# Designing a minibinder against a BolA family protein

The target is a BolA family protein from Hylemonella sp.

Target sequence: MTQDLSQLANRMAERLQDRLQPTQLEVIDESAAHAGHVGSNGTPYGTHFRVRIATPLFTDLTRVARHRLVYDALQDFIAQGVHAIAIETR

Starting binder sequence: QKYVLTKEDQEEVIQRTAAWFEKKYGRPLTPENLAVLRENLPHSVKVLQEQGATLEDFIGIMKLFIERYAANQ

Predicted structure:
């Protein structure tokens, strides 16, 4: 991933829009709230996110199964260093 | 139905996730992987508790996350 880290929340939102076709979606980069405690990679952004998401695809799924859909959609972001994601499913 | 995840419960989630990973992948989580897990769990706790998540939910969720973060290192 060679993309600008300040745009990472936008990229994650784009991926979630494509994969899960949500009726409600917000991806918030919360890394600045943790800037005084920079992560192990020294990066001041692109490390802590909050995802608020509602999609018809969650129907009849357990909480864990809903998280699986979101984590699968974001798999390469996680593999590249996104290490704190709070997911709020609706 | 008011389940509050204690510090002891959070440690149980971390340890059970780490043990599961080691058994499944044949290697322990590195200290860096453990630090990430310890950071990600409390980041999620507040909202998941409000939505009624159980201890087993937290374990399942942490397994899903750490697998994607650490398994292909």
């Amino acid at each position: 991933m060679t993309q600008d880290l300040s745009q990472l929340a936008n990229r994650m939102a784009e991926r979630l829009q494509d994969r899960l076709q949500p009726t409600q979606l917000e991806v918030i980069d919360e890394s600045a709230a943790h800037a005084g405690h920079v992560g192990s990679n020294g990066t001041p952004y692109g490390t802590h996110f909050r995802v608020r998401i509602a999609t018809p695809l969650f129907t009849d799924l357990t909480r864990v199964a809903r998280h699986r859909l979101v984590y699968d959609a974001l798999q390469d972001f996680i593999a590249q260093g996104v290490h704190a994601i709070a997911i709020e499913t609706r | 139905q008011k389940y509050v995840l204690t510090k002891e419960d959070q440690e149980e989630v971390i340890q059970r996730t780490a043990a599961w990973f080691e058994k499944k992948y044949g290697r322990p989580l590195t200290p860096e992987n453990l630090a990430v897990l310890r950071e990600n769990l409390p980041h999620s706790v507040k909202v998941l508790q409000e939505q009624g998540a159980t201890l087993e939910d937290f374990i399942g969720i942490m397994k899903l996350f750490i697998e994607r973060y650490a398994a292909n290192q």

All structures and binding effects here are computed by a model, not measured.

## The binder's second and third helices

What happens when the binder takes E to D at position 39, V to P at 47 and L to S at 64? Predicted binding is weaker, so the starting design remains the current lead. D39 and P47 keep their predecessors' contacts, though proline may strain helix 2. In helix 3, L64 lies against target V64, H67, R68 and Y71, while the small, polar serine reaches only Y71, a plausible cost.

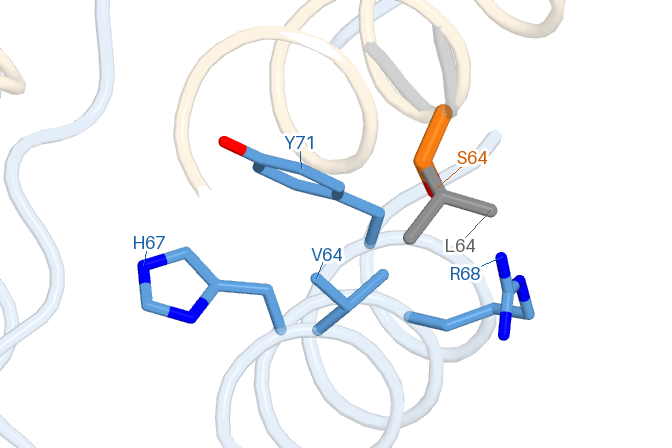
L to S at binder position 64 beside target V64, H67, R68 and Y71, with the old side chain gray, the new orange and the target blue. Dashes in these pictures mark polar contacts in a single prediction; some don't hold up in repeat predictions, and the text doesn't count them.

How about V to E at position 47, I to T at 61 and R to M at 68? This step ranks far worse. E47 pairs with target R50 but sits near the like-charged target E88. T61 loses isoleucine's contacts with target R63 and V64, and uncharged M68 gives up a salt bridge to target D72. Any of these could contribute.

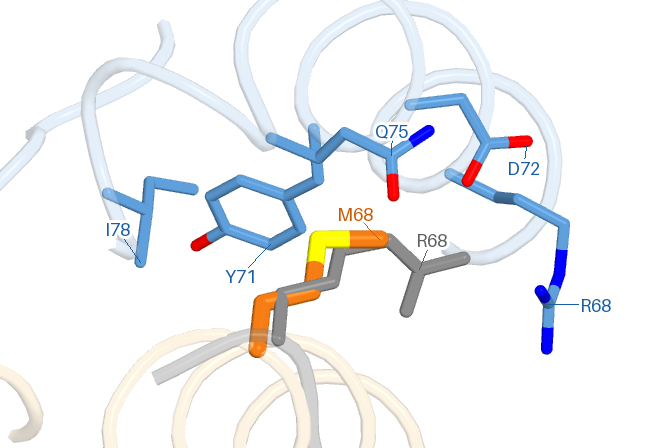
R to M at binder position 68, with target R68, Y71, D72, Q75 and I78.

What comes of E to R at position 32, H to Y at 43 and D to E at 57? The combination is predicted to be neutral and is not kept. Binder position 32 makes no lasting contact. Y43 stays against the target's strands, trading a hydrogen bond to the F49 backbone for one to target E30. E57, still acidic, preserves the salt bridge to target R63.

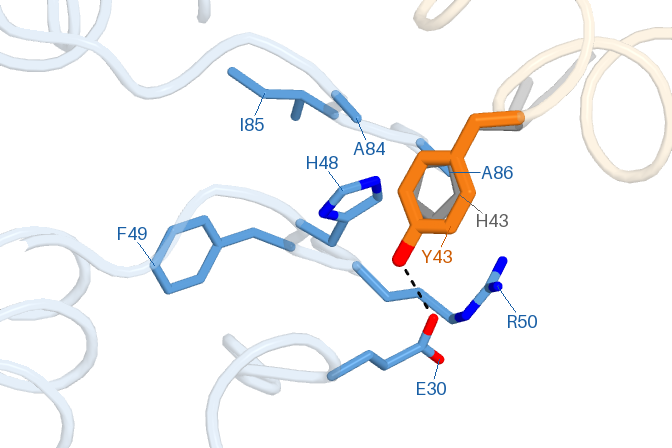
H to Y at binder position 43, with target E30, H48, F49 and A84 to A86.

## Helix 3 and the loop before it

Next, what do A to S at position 53 and L to D at 64 do? The binder is much less likely to bind, by the model. In the loop, S53 only grazes target R63, where alanine rested. D64 forms a salt bridge with target R68 but loses target V64 and H67, suggesting that a charge pair cannot replace leucine's nonpolar bulk.

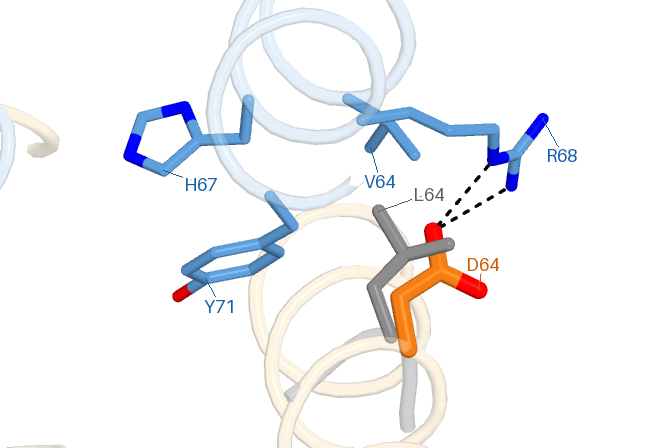
L to D at binder position 64, with target V64, H67, R68 and Y71.

And D to I at position 57 with R to K at 68? The pair is predicted to be strongly deleterious, and the model cannot place the binder reliably. Isoleucine cannot make aspartate's salt bridge to target R63, while lysine stays positive but may reach target D72 less well.

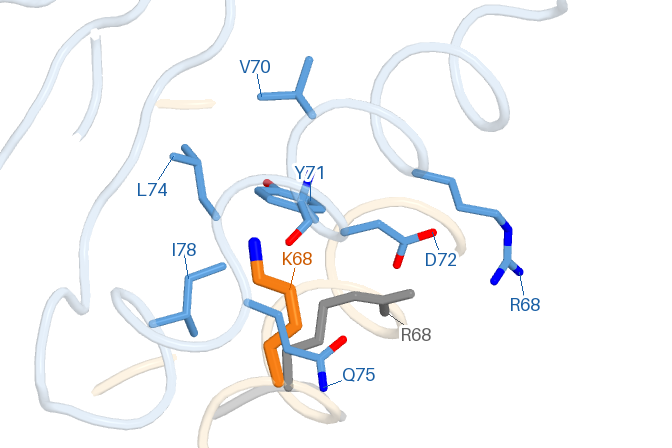
R to K at binder position 68, overlaid on the earlier pose near target Y71, D72 and Q75.

Where do D to E at position 57 and Y to F at 69 leave the design? It ranks about the same, and the current lead stands. E57 again pairs with target R63. F69 keeps tyrosine's contacts with target I78, G81 and H83 and adds V82, so the hydroxyl appears dispensable.

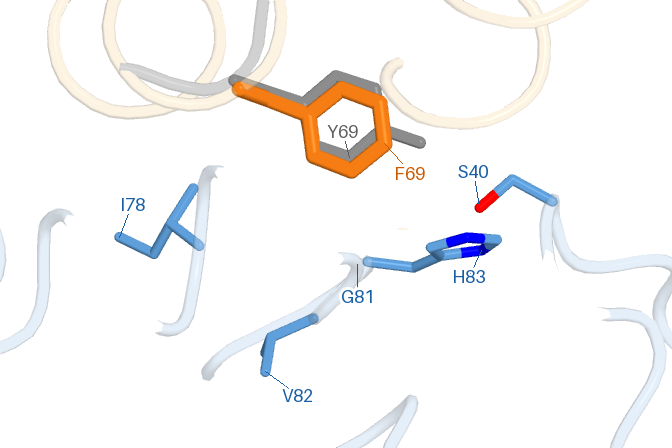
Y to F at binder position 69, with target I78, G81, V82 and H83.

## Helix 2 and the aromatic positions

What follows from K to P at position 7, P to K at 42 and K to P at 46? Predicted binding is stronger, and this becomes the current lead. None of these residues holds a contact with the target, but binder V47 gains target A86 and I87. Moving a proline along helix 2 may adjust how it meets that strand, though the mutations' effects cannot be separated.

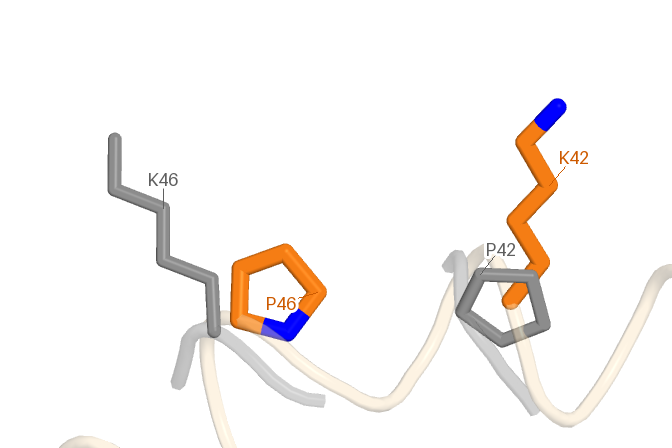
P to K at binder position 42 and K to P at 46, with no target residue near enough to draw.

How does the design respond to Q to N at position 51 and D to N at 57? It ranks far worse, with no dependable docked structure. In the current lead, Q51 hydrogen-bonds through its backbone to target R63 and also bonds to the target's T89 backbone, which a shorter asparagine may miss. N57 roughly keeps aspartate's shape but lacks the charge that pairs with target R63.

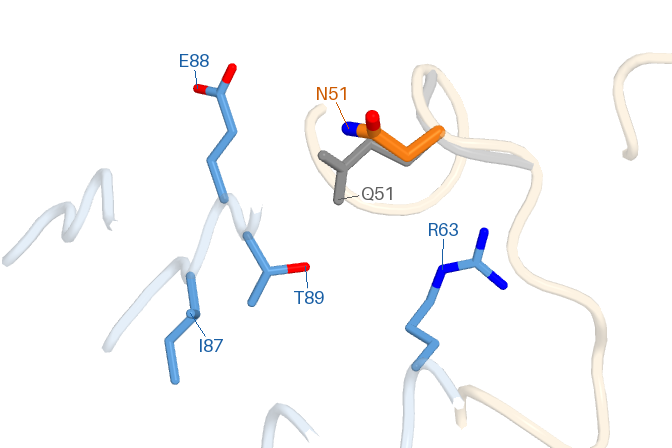
Q to N at binder position 51, overlaid on the earlier pose near target R63, I87, E88 and T89.

What about L to N at position 5 and F to W at 65? The model finds this binder more likely to bind, so both mutations carry forward. Position 5 is off the interface, and W65 meets the same target residues as phenylalanine: Y71, I78 and H83. Binder E39 gains a hydrogen bond to target H83, while binder S44 loses its bond to the target's I85 backbone. These contacts do not clearly explain the gain.

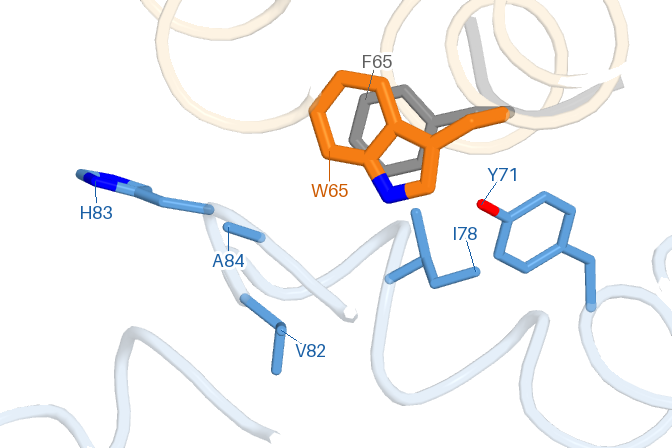
F to W at binder position 65, with target Y71, I78, V82, H83 and A84.

Now, what is the effect of H to Y at position 43, F to M at 58 and W to F at 65? Predicted binding is about unchanged, and the current lead stays. Y43 again swaps the bond to target F49 for one to E30, and also reaches target H34. Position 58 stays clear of the target. F65 covers the same patch as tryptophan, casting doubt on whether the larger ring alone produced the previous gain.

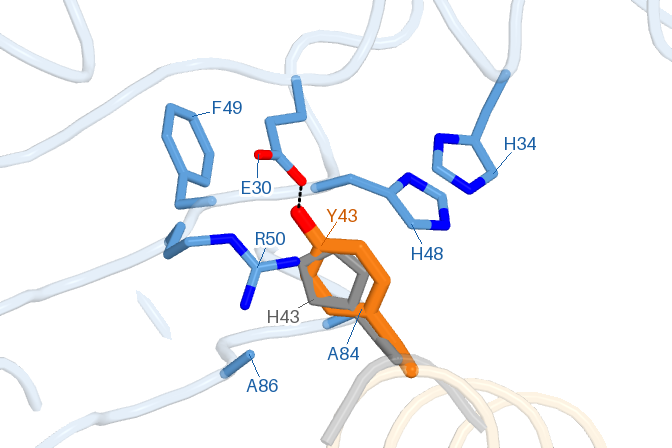
H to Y at binder position 43, with target E30, H34, H48 and F49.

## The nonpolar face

How does the binder fare with V to T at position 36, V to R at 47 and I to T at 61? It ranks far worse, and its placement is uncertain. In the current lead, V36 touches target H83, V47 lies on target I87 and E88, and I61 sits against the target helix from R63 to Y71. Making them all polar probably weakens this packing.

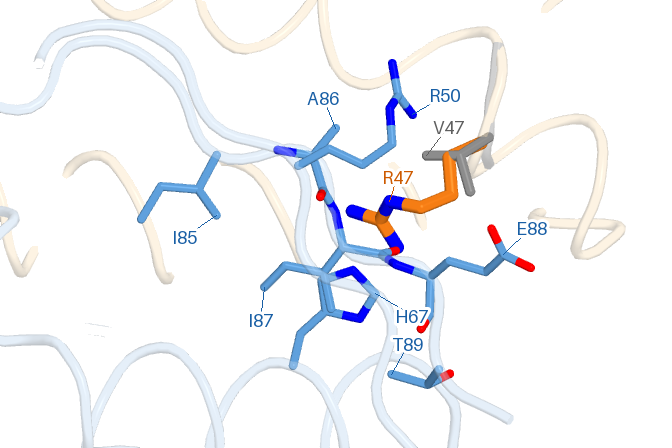
V to R at binder position 47, overlaid on the earlier pose near target R50, I87 and E88.

What if helix 3 takes D to V at position 57, G to A at 60 and L to V at 64? The change is predicted to be highly deleterious, leaving no trustworthy complex. V57 cannot pair with target R63, and alanine adds bulk where glycine skims target V64. The binder's new V64 is nonpolar, but shorter than leucine and less suited to a helix.

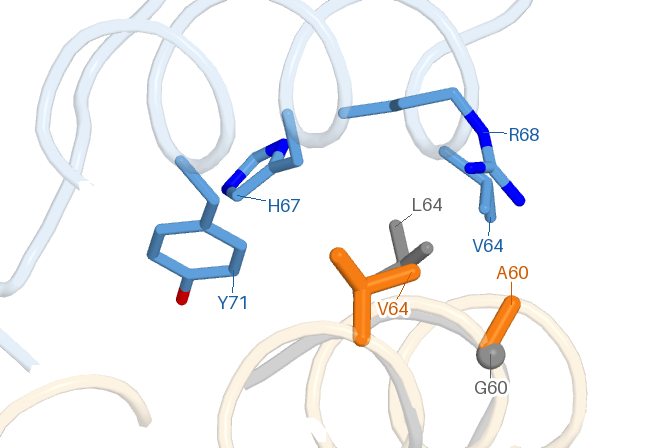
L to V at binder position 64 and G to A at 60, overlaid on the earlier pose near target V64, H67, R68 and Y71.

And G to L at position 60, I to K at 61 and R to E at 68? Predicted binding is far weaker, and the model settles on no clear arrangement. L60 adds bulk near target V64, and K61 would put positive charge near target R63. E68 would remove the like-charge pairing with target R68 but face the acidic target D72.

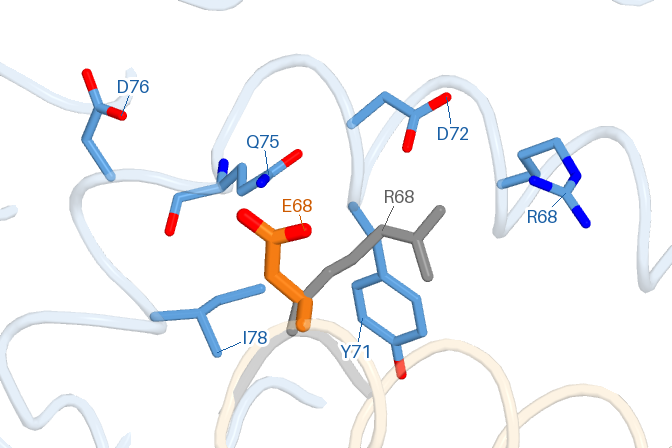
R to E at binder position 68, overlaid on the earlier pose near target R68, Y71 and D72.

## In and around helix 2

What do E to K at position 22 and E to K at 32 bring? They are predicted to be neutral and are not kept. These binder residues, in helices 1 and 2, make no persistent target contact before or after, which probably explains why reversing their charges matters little.

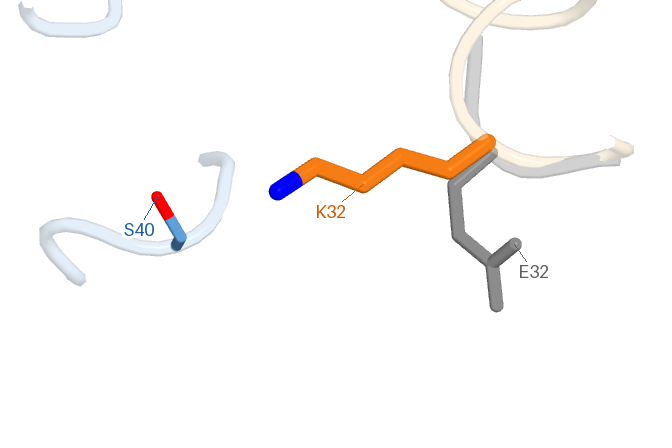
E to K at binder position 32, with target S40.

How do V to Q at position 36, N to L at 40 and G to L at 60 play out? The design ranks worse. Q36 gains a hydrogen bond to target H83 as binder E39 loses its own, and L60 rests on target V64. L40 touches target A84 and I85 but cannot make asparagine's hydrogen bond to the I85 backbone, a loss the new packing may not repay.

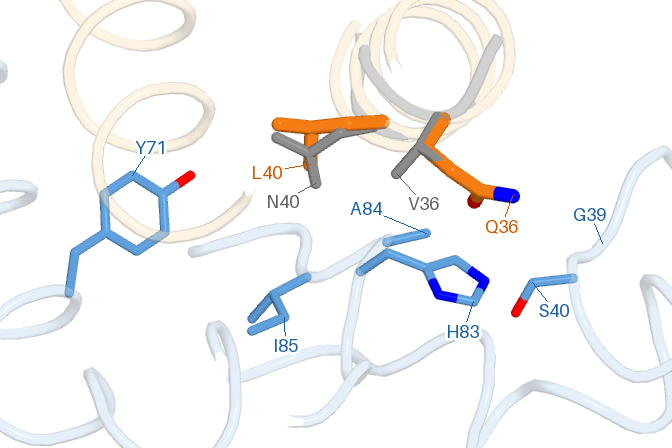
N to L at binder position 40 and V to Q at 36, with target Y71, H83, A84 and I85.

What about N to Q at position 40 with S to A at 44? Its rank hardly moves, so the current lead remains. Q40 keeps an amide bonded to the target's I85 backbone and adds a bond to target Y71, while binder V36 and E39 lose target H83. Position 44 only brushes the strand as either serine or alanine.

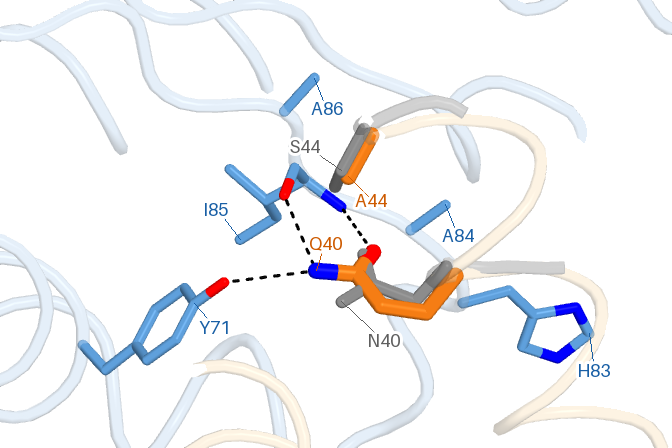
N to Q at binder position 40 and S to A at 44, with target Y71 and H83 to A86.

What results from E to S at position 39 and A to W at 53? The binder is less likely to bind, by the model. S39 hydrogen-bonds to target H48 instead of H83, and W53 extends from target R63 to H67. Meanwhile binder H43, V47 and Q51 lose contacts with target I85, I87 and T89 respectively, suggesting that helix 2 sits less snugly.

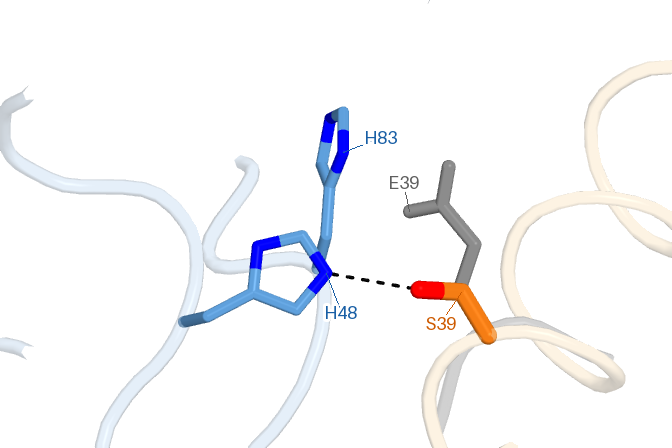
E to S at binder position 39, with target H48 and H83.

Where do E to P at position 39, N to S at 40 and R to Q at 68 lead? Predicted binding is weaker. P39 loses the hydrogen bond to target H83, and the short S40 loses the one to the target's I85 backbone. Q68 keeps its contacts with target Y71, Q75 and I78, but its link to target D72 changes from a salt bridge to a hydrogen bond.

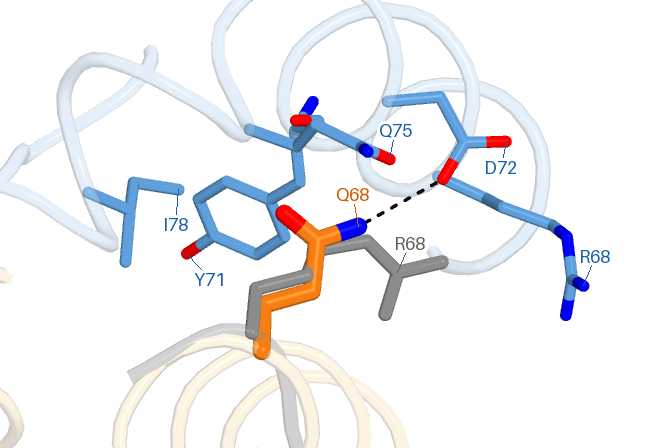
R to Q at binder position 68, with target R68, Y71, D72, Q75 and I78.

## The whole interface

The best design ranks far better than the start, with a confidently predicted interface. It carries L to N at position 5, K to P at 7, P to K at 42, K to P at 46 and F to W at 65.

Final sequence: QKYVNTPEDQEEVIQRTAAWFEKKYGRPLTPENLAVLRENLKHSVPVLQEQGATLEDFIGIMKLWIERYAANQ

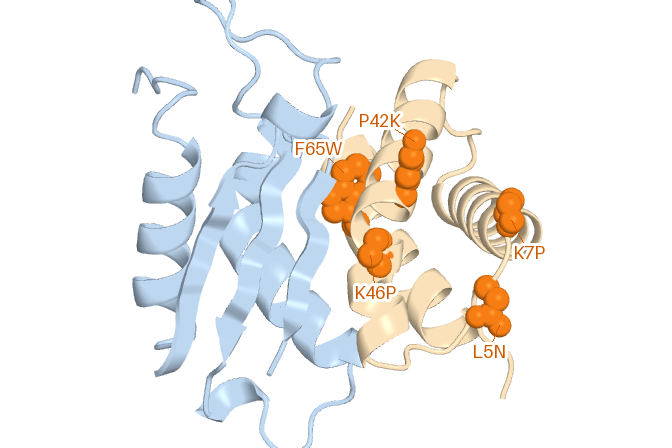
The final complex, with the target pale blue, the binder pale orange and side chains differing from the start as orange spheres.

Because mutations come in groups, each position's role is an inference. Against the target's helix, the predictions favor nonpolar I61 and L64 in the binder, an acid (D or E) at 57 for target R63, and arginine at 68 for target D72. They favor aromatic rings at binder positions 65 and 69, beside target I78.

Along the target's strands, they favor an amide (N or Q) at binder position 40 to bond with the I85 backbone, H or Y at 43, valine at 47, and Q51 reaching target T89. The shifted proline in helix 2 is worth retaining with its companion mutations.

The predictions disfavor designs that remove the acid at binder position 57, shrink or add polarity at 61 or 64, replace R68, or drop the amide at 40. New salt bridges do not rescue the designs that also give up nonpolar packing.